Target, a lipocalin-like domain-containing protein from Flavobacteriaceae: MKTIKTISILGLLFLSFACSDNNDDDDLSEMQKTENLLTSGKWYLESKTPDDFSACEKNGSLQFNDDGSIVQENFEENSGTCELEETITATYTLSGLSLEITFGSEIVSATINSITASELSLTDSSGDIIILDKTQG

Starting minibinder, 94 residues: NKRNKDKKAIAILIKKIFKIRRKYRRLKRPAEAKDREQELYIIRSIRRQLRRLIRRARREKEISEFKEEFEELENQLEELLEEVKEEEEEVLEQ

The site was mostly acidic. The binder's second helix ran from a hydrophobic patch on the target (Ile88 and Phe103, near Glu106), across strands bearing Glu76, Glu85 and Glu86, to the Asp51 loop and nearby Lys48 and Glu57.

All structures and outcomes here were computed, and experiments might show otherwise. Each design was made from the template, the best design so far, and its mutations were carried forward only if it improved on that template.

The R52E/R56Q variant was predicted to lose much of its affinity. Arg52 had formed a salt bridge with target Glu57, and Arg56 with target Asp51. The variant had no reliable pose, plausibly because it removed positive charges and put a carboxylate beside an acidic loop.

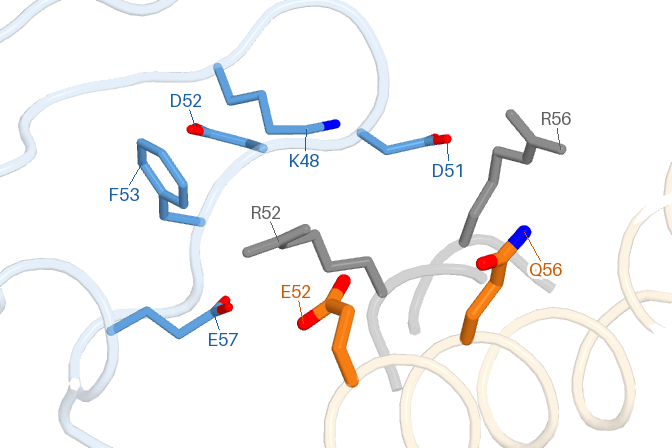
R52E/R56Q laid onto the template's pose near target Lys48, Asp51 and Glu57, with old side chains gray, new ones orange and target residues blue. Only one of the repeated predictions is pictured each time, with dashes for its possible hydrogen bonds; the discussion ignores those that don't recur across predictions.

E37N/R55L was modelled as a far poorer binder than the template. Glu37 had rested against target Ile88 and Phe103, while Arg55 had paired with target Glu57 and hydrogen-bonded to the Asp52 backbone. Leucine's side chain can do neither, which may be why no clear pose emerged.

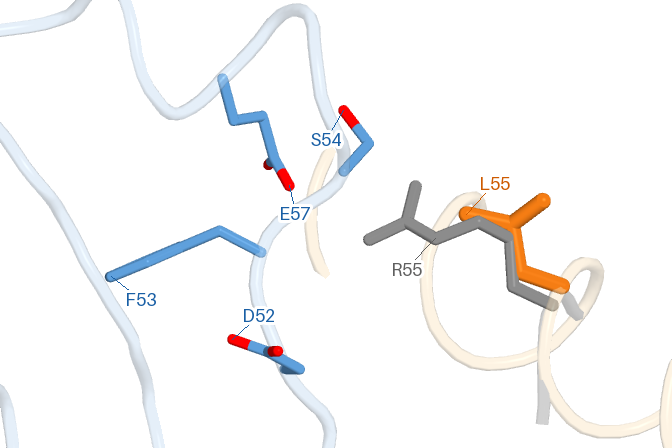
R55L beside target Asp52, Ser54 and Glu57.

E37W/Q38W, compared with the template, produced much looser predicted binding. Trp37 still lay against target Ile88 and Phe103, but Trp38 lacked the glutamine's hydrogen bonds to target Phe103 and Ser105. The binder shifted, perhaps to fit the bulky rings, and its Tyr41 lost a hydrogen bond to target Gln72.

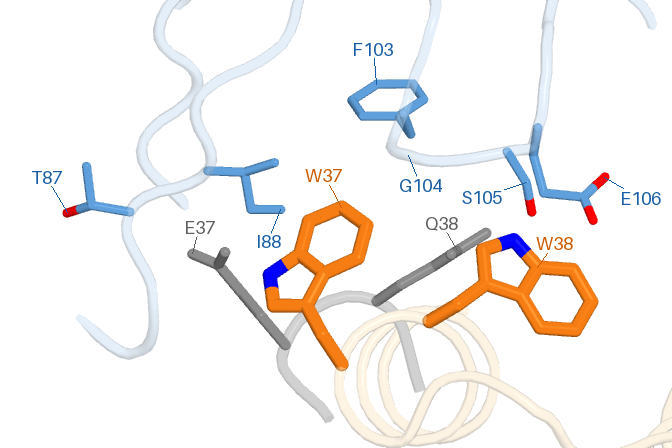
E37W/Q38W with target Ile88, Phe103, Ser105 and Glu106.

The I42E/R55G variant fell sharply in computed affinity and could not be placed with confidence. Ile42 had touched target Glu106, which would probably repel a glutamate. Glycine removed the side chain that reached target Glu57 and may also have weakened the helix.

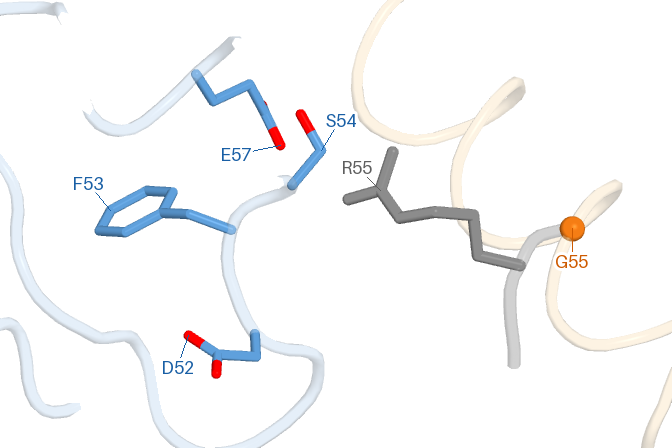
R55G laid onto the template's pose near target Asp52 and Glu57.

E37D/R56I was predicted to be a much poorer binder. The shorter Asp37 only grazed target Phe103, and Ile56 stayed against target Asp51 without the salt bridge. Elsewhere, binder Lys23 and Tyr41 lost their polar links to target Glu106 and Gln72, suggesting a wider disturbance.

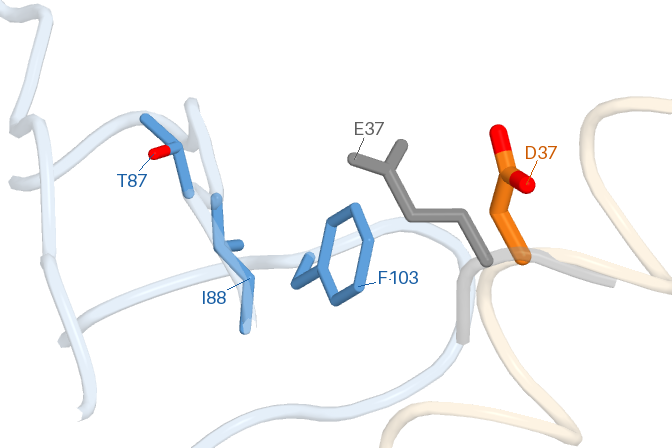
E37D beside target Ile88 and Phe103.

R52M/R55Y produced far looser binding in the model, with no dependable pose. Both arginines had formed salt bridges with target Glu57, so the neutral replacements presumably left that carboxylate without a binder partner.

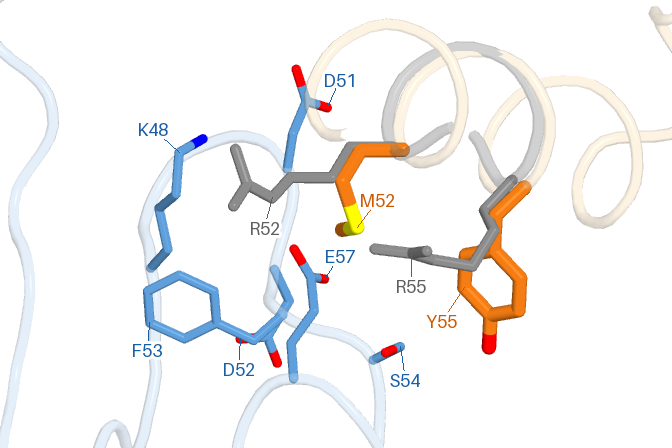
R52M/R55Y overlaid on the template's pose near target Asp51, Phe53 and Glu57.

The E37A/R55A variant lost predicted affinity. Ala37 hardly reached target Phe103, and Ala55 kept none of the arginine's hold on target Asp52, Ser54 and Glu57. The binder moved and its Arg47 gained a salt bridge to target Glu76, apparently too little to compensate.

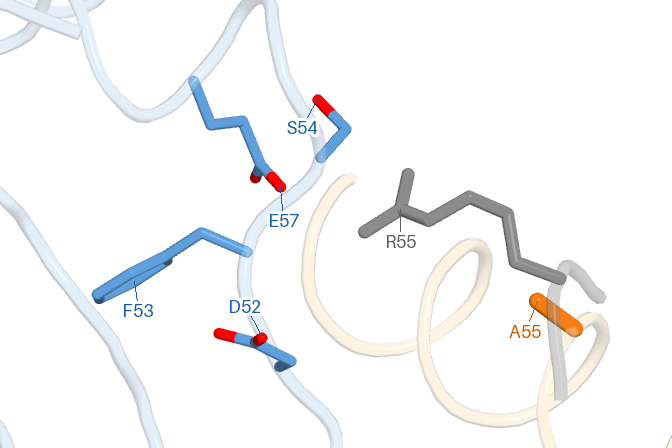
R55A with target Asp52, Ser54 and Glu57.

R51K/R52K was computed to be a far poorer binder, and its pose was uncertain. Arg51 had paired with target Glu76 and hydrogen-bonded to the Glu77 backbone, while Arg52 had reached target Glu57. Charge was conserved, so lysine's shorter reach or different hydrogen bonding may have mattered at either position.

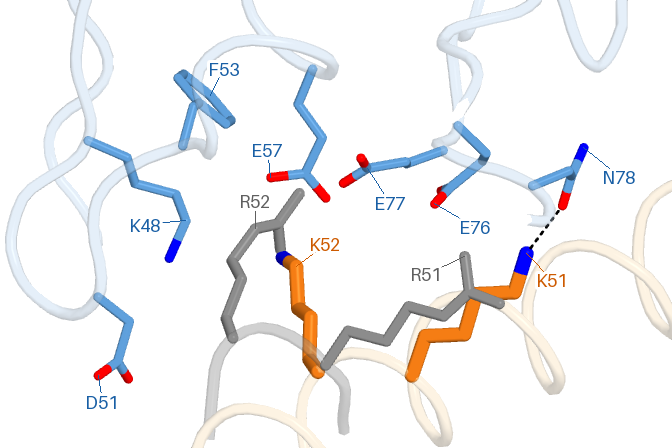
R51K/R52K near target Glu57, Glu76 and Glu77.

K34T/E37L produced predicted binding about equal to the template's and was not carried forward. Lys34, in a binder loop, had only brushed target Gly104, and Thr34 made no lasting contact. In a shifted pose, Leu37 left target Ile88 and scarcely met Phe103, suggesting that Glu37's packing was dispensable.

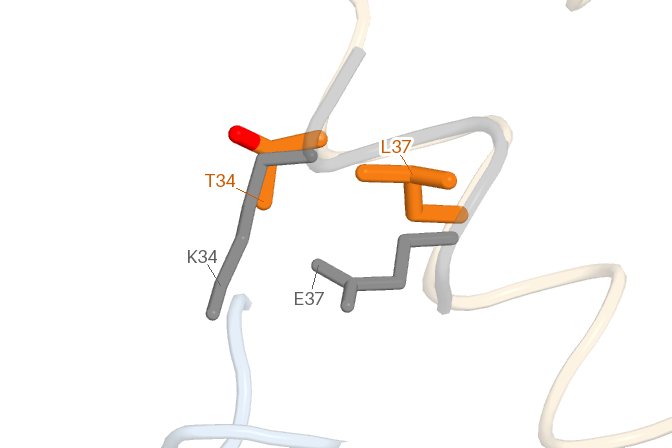
K34T/E37L, with the old binder laid onto the new pose.

The Q38M/R44H variant showed a large predicted loss of affinity, with no settled pose. Gln38 had hydrogen-bonded to target Phe103 and Ser105, and Arg44 had paired with target Glu86. Histidine, shorter and mostly neutral, was unlikely to preserve that salt bridge, although the mutations' effects could not be separated.

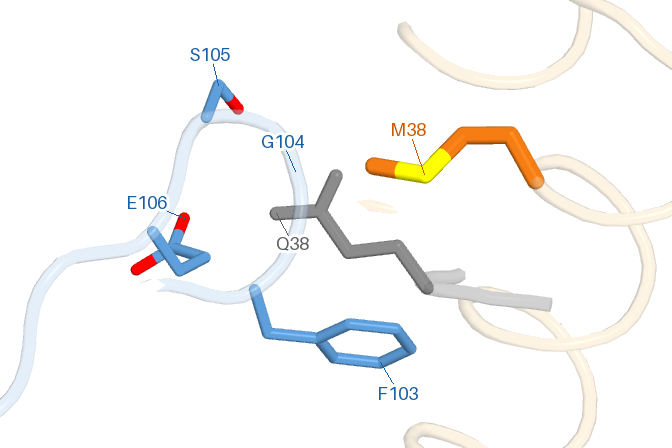
Q38M laid onto the template's pose near target Phe103 and Ser105.

Y41I/R51I was expected to be a much poorer binder and had no trustworthy pose. Tyr41 had covered target Ile88 and Phe103 while hydrogen-bonding to Gln72. Isoleucine could supply neither that ring and hydroxyl nor the charge that Arg51 had offered target Glu76.

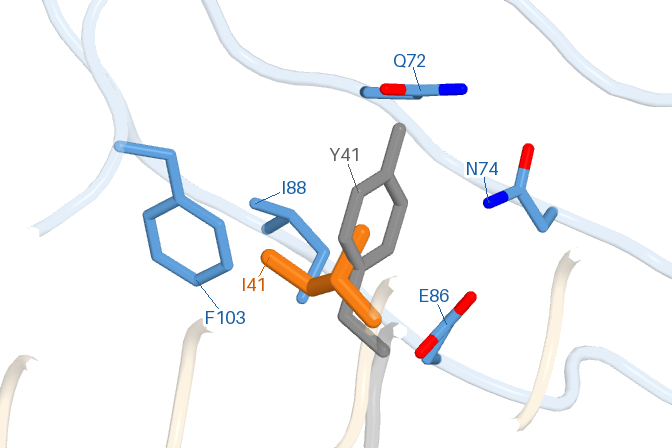
Y41I overlaid on the template's pose near target Gln72, Ile88 and Phe103.

I42M/R47S produced much looser modelled binding, leaving the pose unresolved. Serine could not replace Arg47's salt bridge to target Glu85, and the longer methionine may have fitted poorly where Ile42 had met target Glu106.

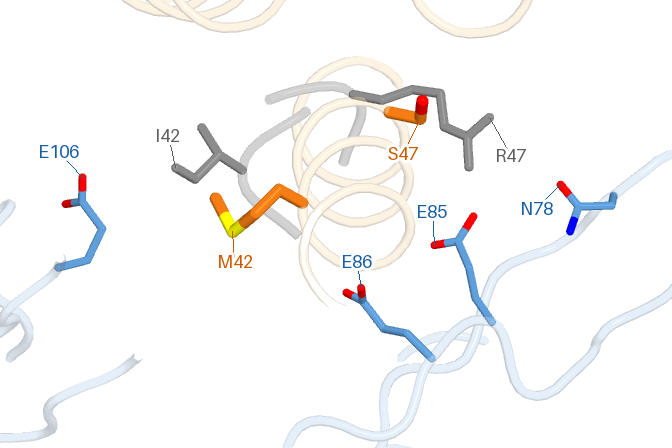
I42M/R47S laid onto the template's pose near target Glu85 and Glu106.

The Y41N/R44K variant dropped steeply in predicted affinity and found no convincing placement. Asparagine was probably too small and polar to cover target Ile88 and Phe103. Lys44 kept the charge, but perhaps not the arginine's fit against target Glu85 and Glu86.

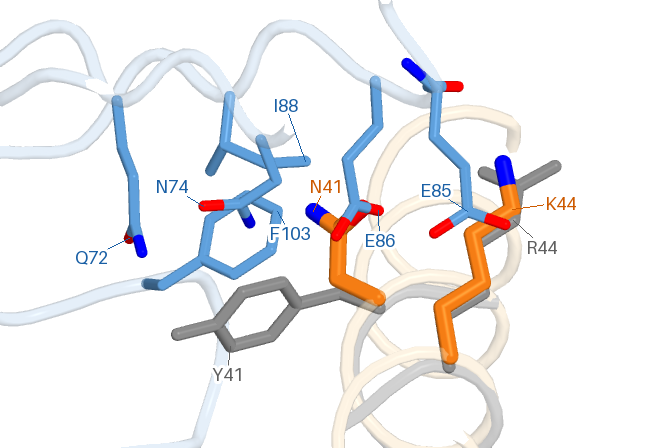
Y41N/R44K overlaid on the template's pose near target Gln72, Glu86 and Phe103.

R48A/R55H was modelled as a far poorer binder, without a clear pose. Arg48 had lain against target Asn74 and bridged to Glu85 and Glu86. Replacing it along with Arg55 likely weakened the hold on both the target's acidic strands and its Glu57.

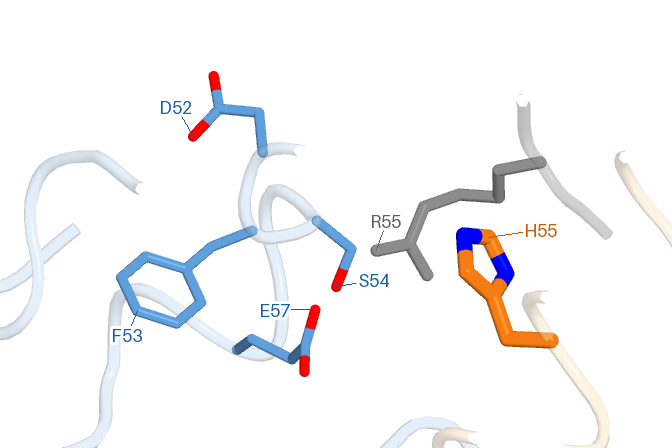
R55H laid onto the template's pose near target Asp52 and Glu57.

R44A/R48M produced far looser computed binding, and no reliable pose. Both arginines had engaged target Glu85 and Glu86, and nonpolar side chains would offer those carboxylates little in return for displacing their water.

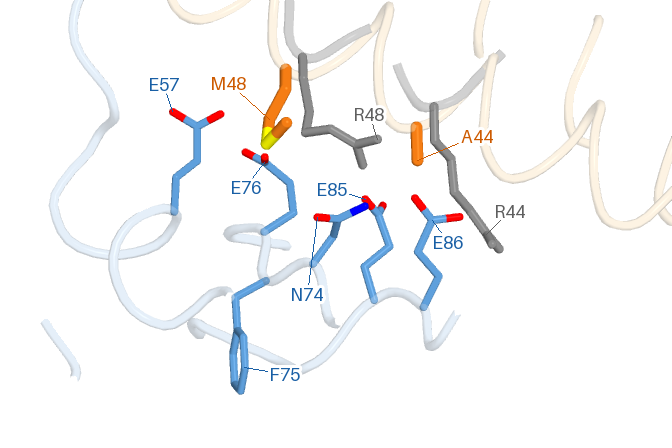
R44A/R48M overlaid on the template's pose near target Asn74, Glu85 and Glu86.

The R47W/R51Y variant was predicted to lose a great deal of affinity. The arginines had formed salt bridges with target Glu85 and Glu76, respectively. The variant's position was uncertain, but neutral aromatic rings seemed a poor match for such an acidic surface.

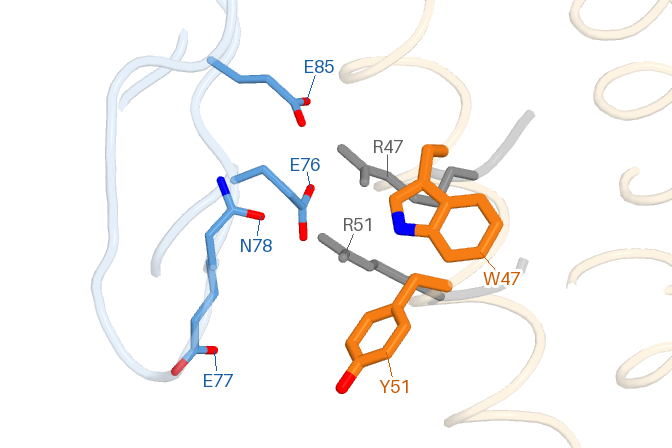
R47W/R51Y laid onto the template's pose near target Glu76 and Glu85.

Q38V/R47K was predicted to be a far better binder and became the template. Val38 gave up the glutamine's hydrogen bonds but stayed against target Phe103, while Lys47 preserved the salt bridge to target Glu85. Binder Lys16 gained a salt bridge to target Asp51 and Arg44 packed against target Glu86, although Lys23 lost its pairing with target Glu106. A compact nonpolar side chain may suit the phenylalanine ring, but neither mutation was tried alone.

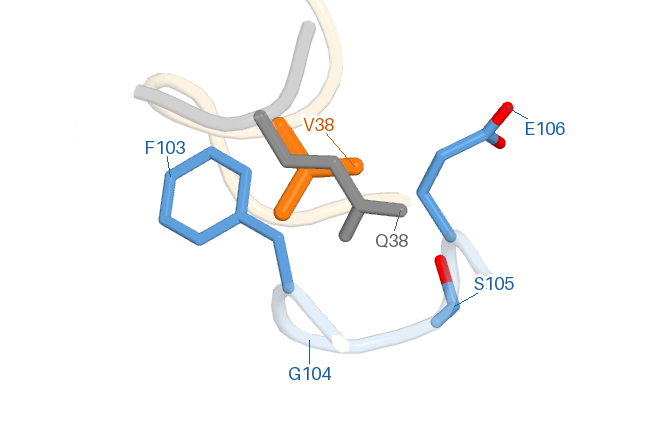
Q38V beside target Phe103, Ser105 and Glu106.

I42V/R52Q produced tighter predicted binding than the Q38V/R47K template and replaced it. Val42 still touched target Glu106. Arg52 had paired with target Glu57 at the price of sitting near the positive Lys48, whereas Gln52 hydrogen-bonded to that lysine. Binder Lys16 and Lys23 gained salt bridges to target Asp128 and Glu106, respectively, while Arg51 lost its hydrogen bond to target Glu77. Relief of repulsion was a plausible cause, though Val42 may have contributed.

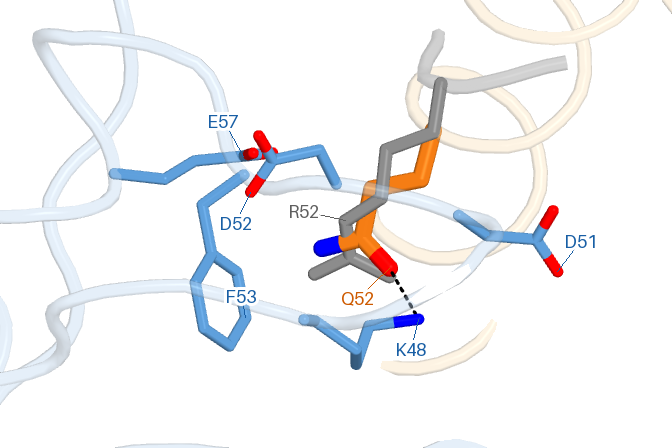
R52Q with target Lys48, Asp51 and Glu57.

The R51G/Q52R variant lost much of the template's predicted affinity and was set aside. Gly51 had no side chain to pair with target Glu76, and Arg52 regained both its salt bridge to target Glu57 and its unfavorable closeness to Lys48. Binder Lys47 and Arg48 also lost their salt bridges to target Glu85.

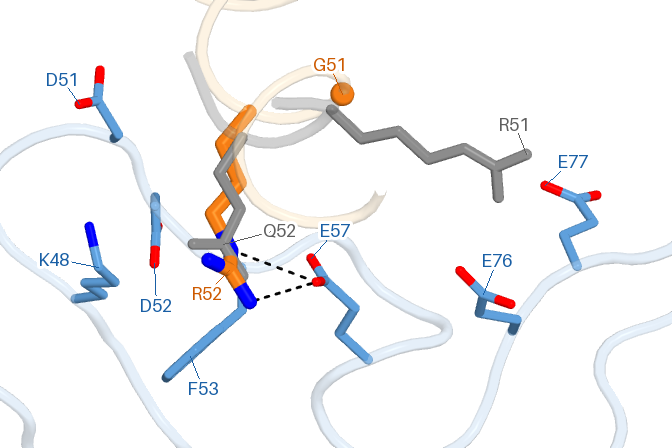
R51G/Q52R near target Lys48, Glu57 and Glu76.

The best design, Q38V/I42V/R47K/R52Q, was predicted to bind far better than the start: NKRNKDKKAIAILIKKIFKIRRKYRRLKRPAEAKDREVELYVIRSIKRQLRQLIRRARREKEISEFKEEFEELENQLEELLEEVKEEEEEVLEQ

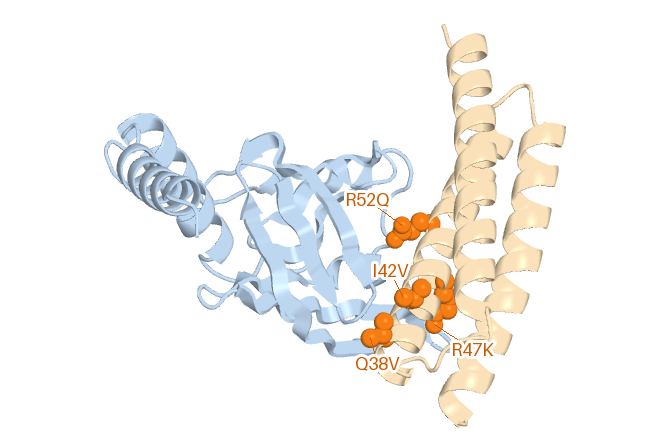
The final complex, with the target pale blue, the binder pale orange and side chains that differ from the start as orange spheres.

The predictions favored a helix presenting positive side chains to the target's acids: Arg44 and Arg48 toward Glu85 and Glu86, lysine or arginine at 47 toward Glu85, Arg51 toward Glu76, Arg55 toward Glu57, and Arg56 toward Asp51. Lys16 and Lys23 added salt bridges from the binder's first helix. The exception was position 52, where the best design met target Lys48 with a neutral, hydrogen-bonding glutamine. Around target Phe103 and Glu106, the favored combination was Tyr41 flanked by compact valines at 38 and 42, while binder positions 34 and 37 appeared less important.

The predictions disfavored designs that removed the positive charge at 44, 47, 48, 51, 55 or 56, placed glutamate at 42 or 52, replaced Tyr41, or put tryptophans at 37 and 38. Because mutations always came in pairs, these preferences for single positions remained inferences.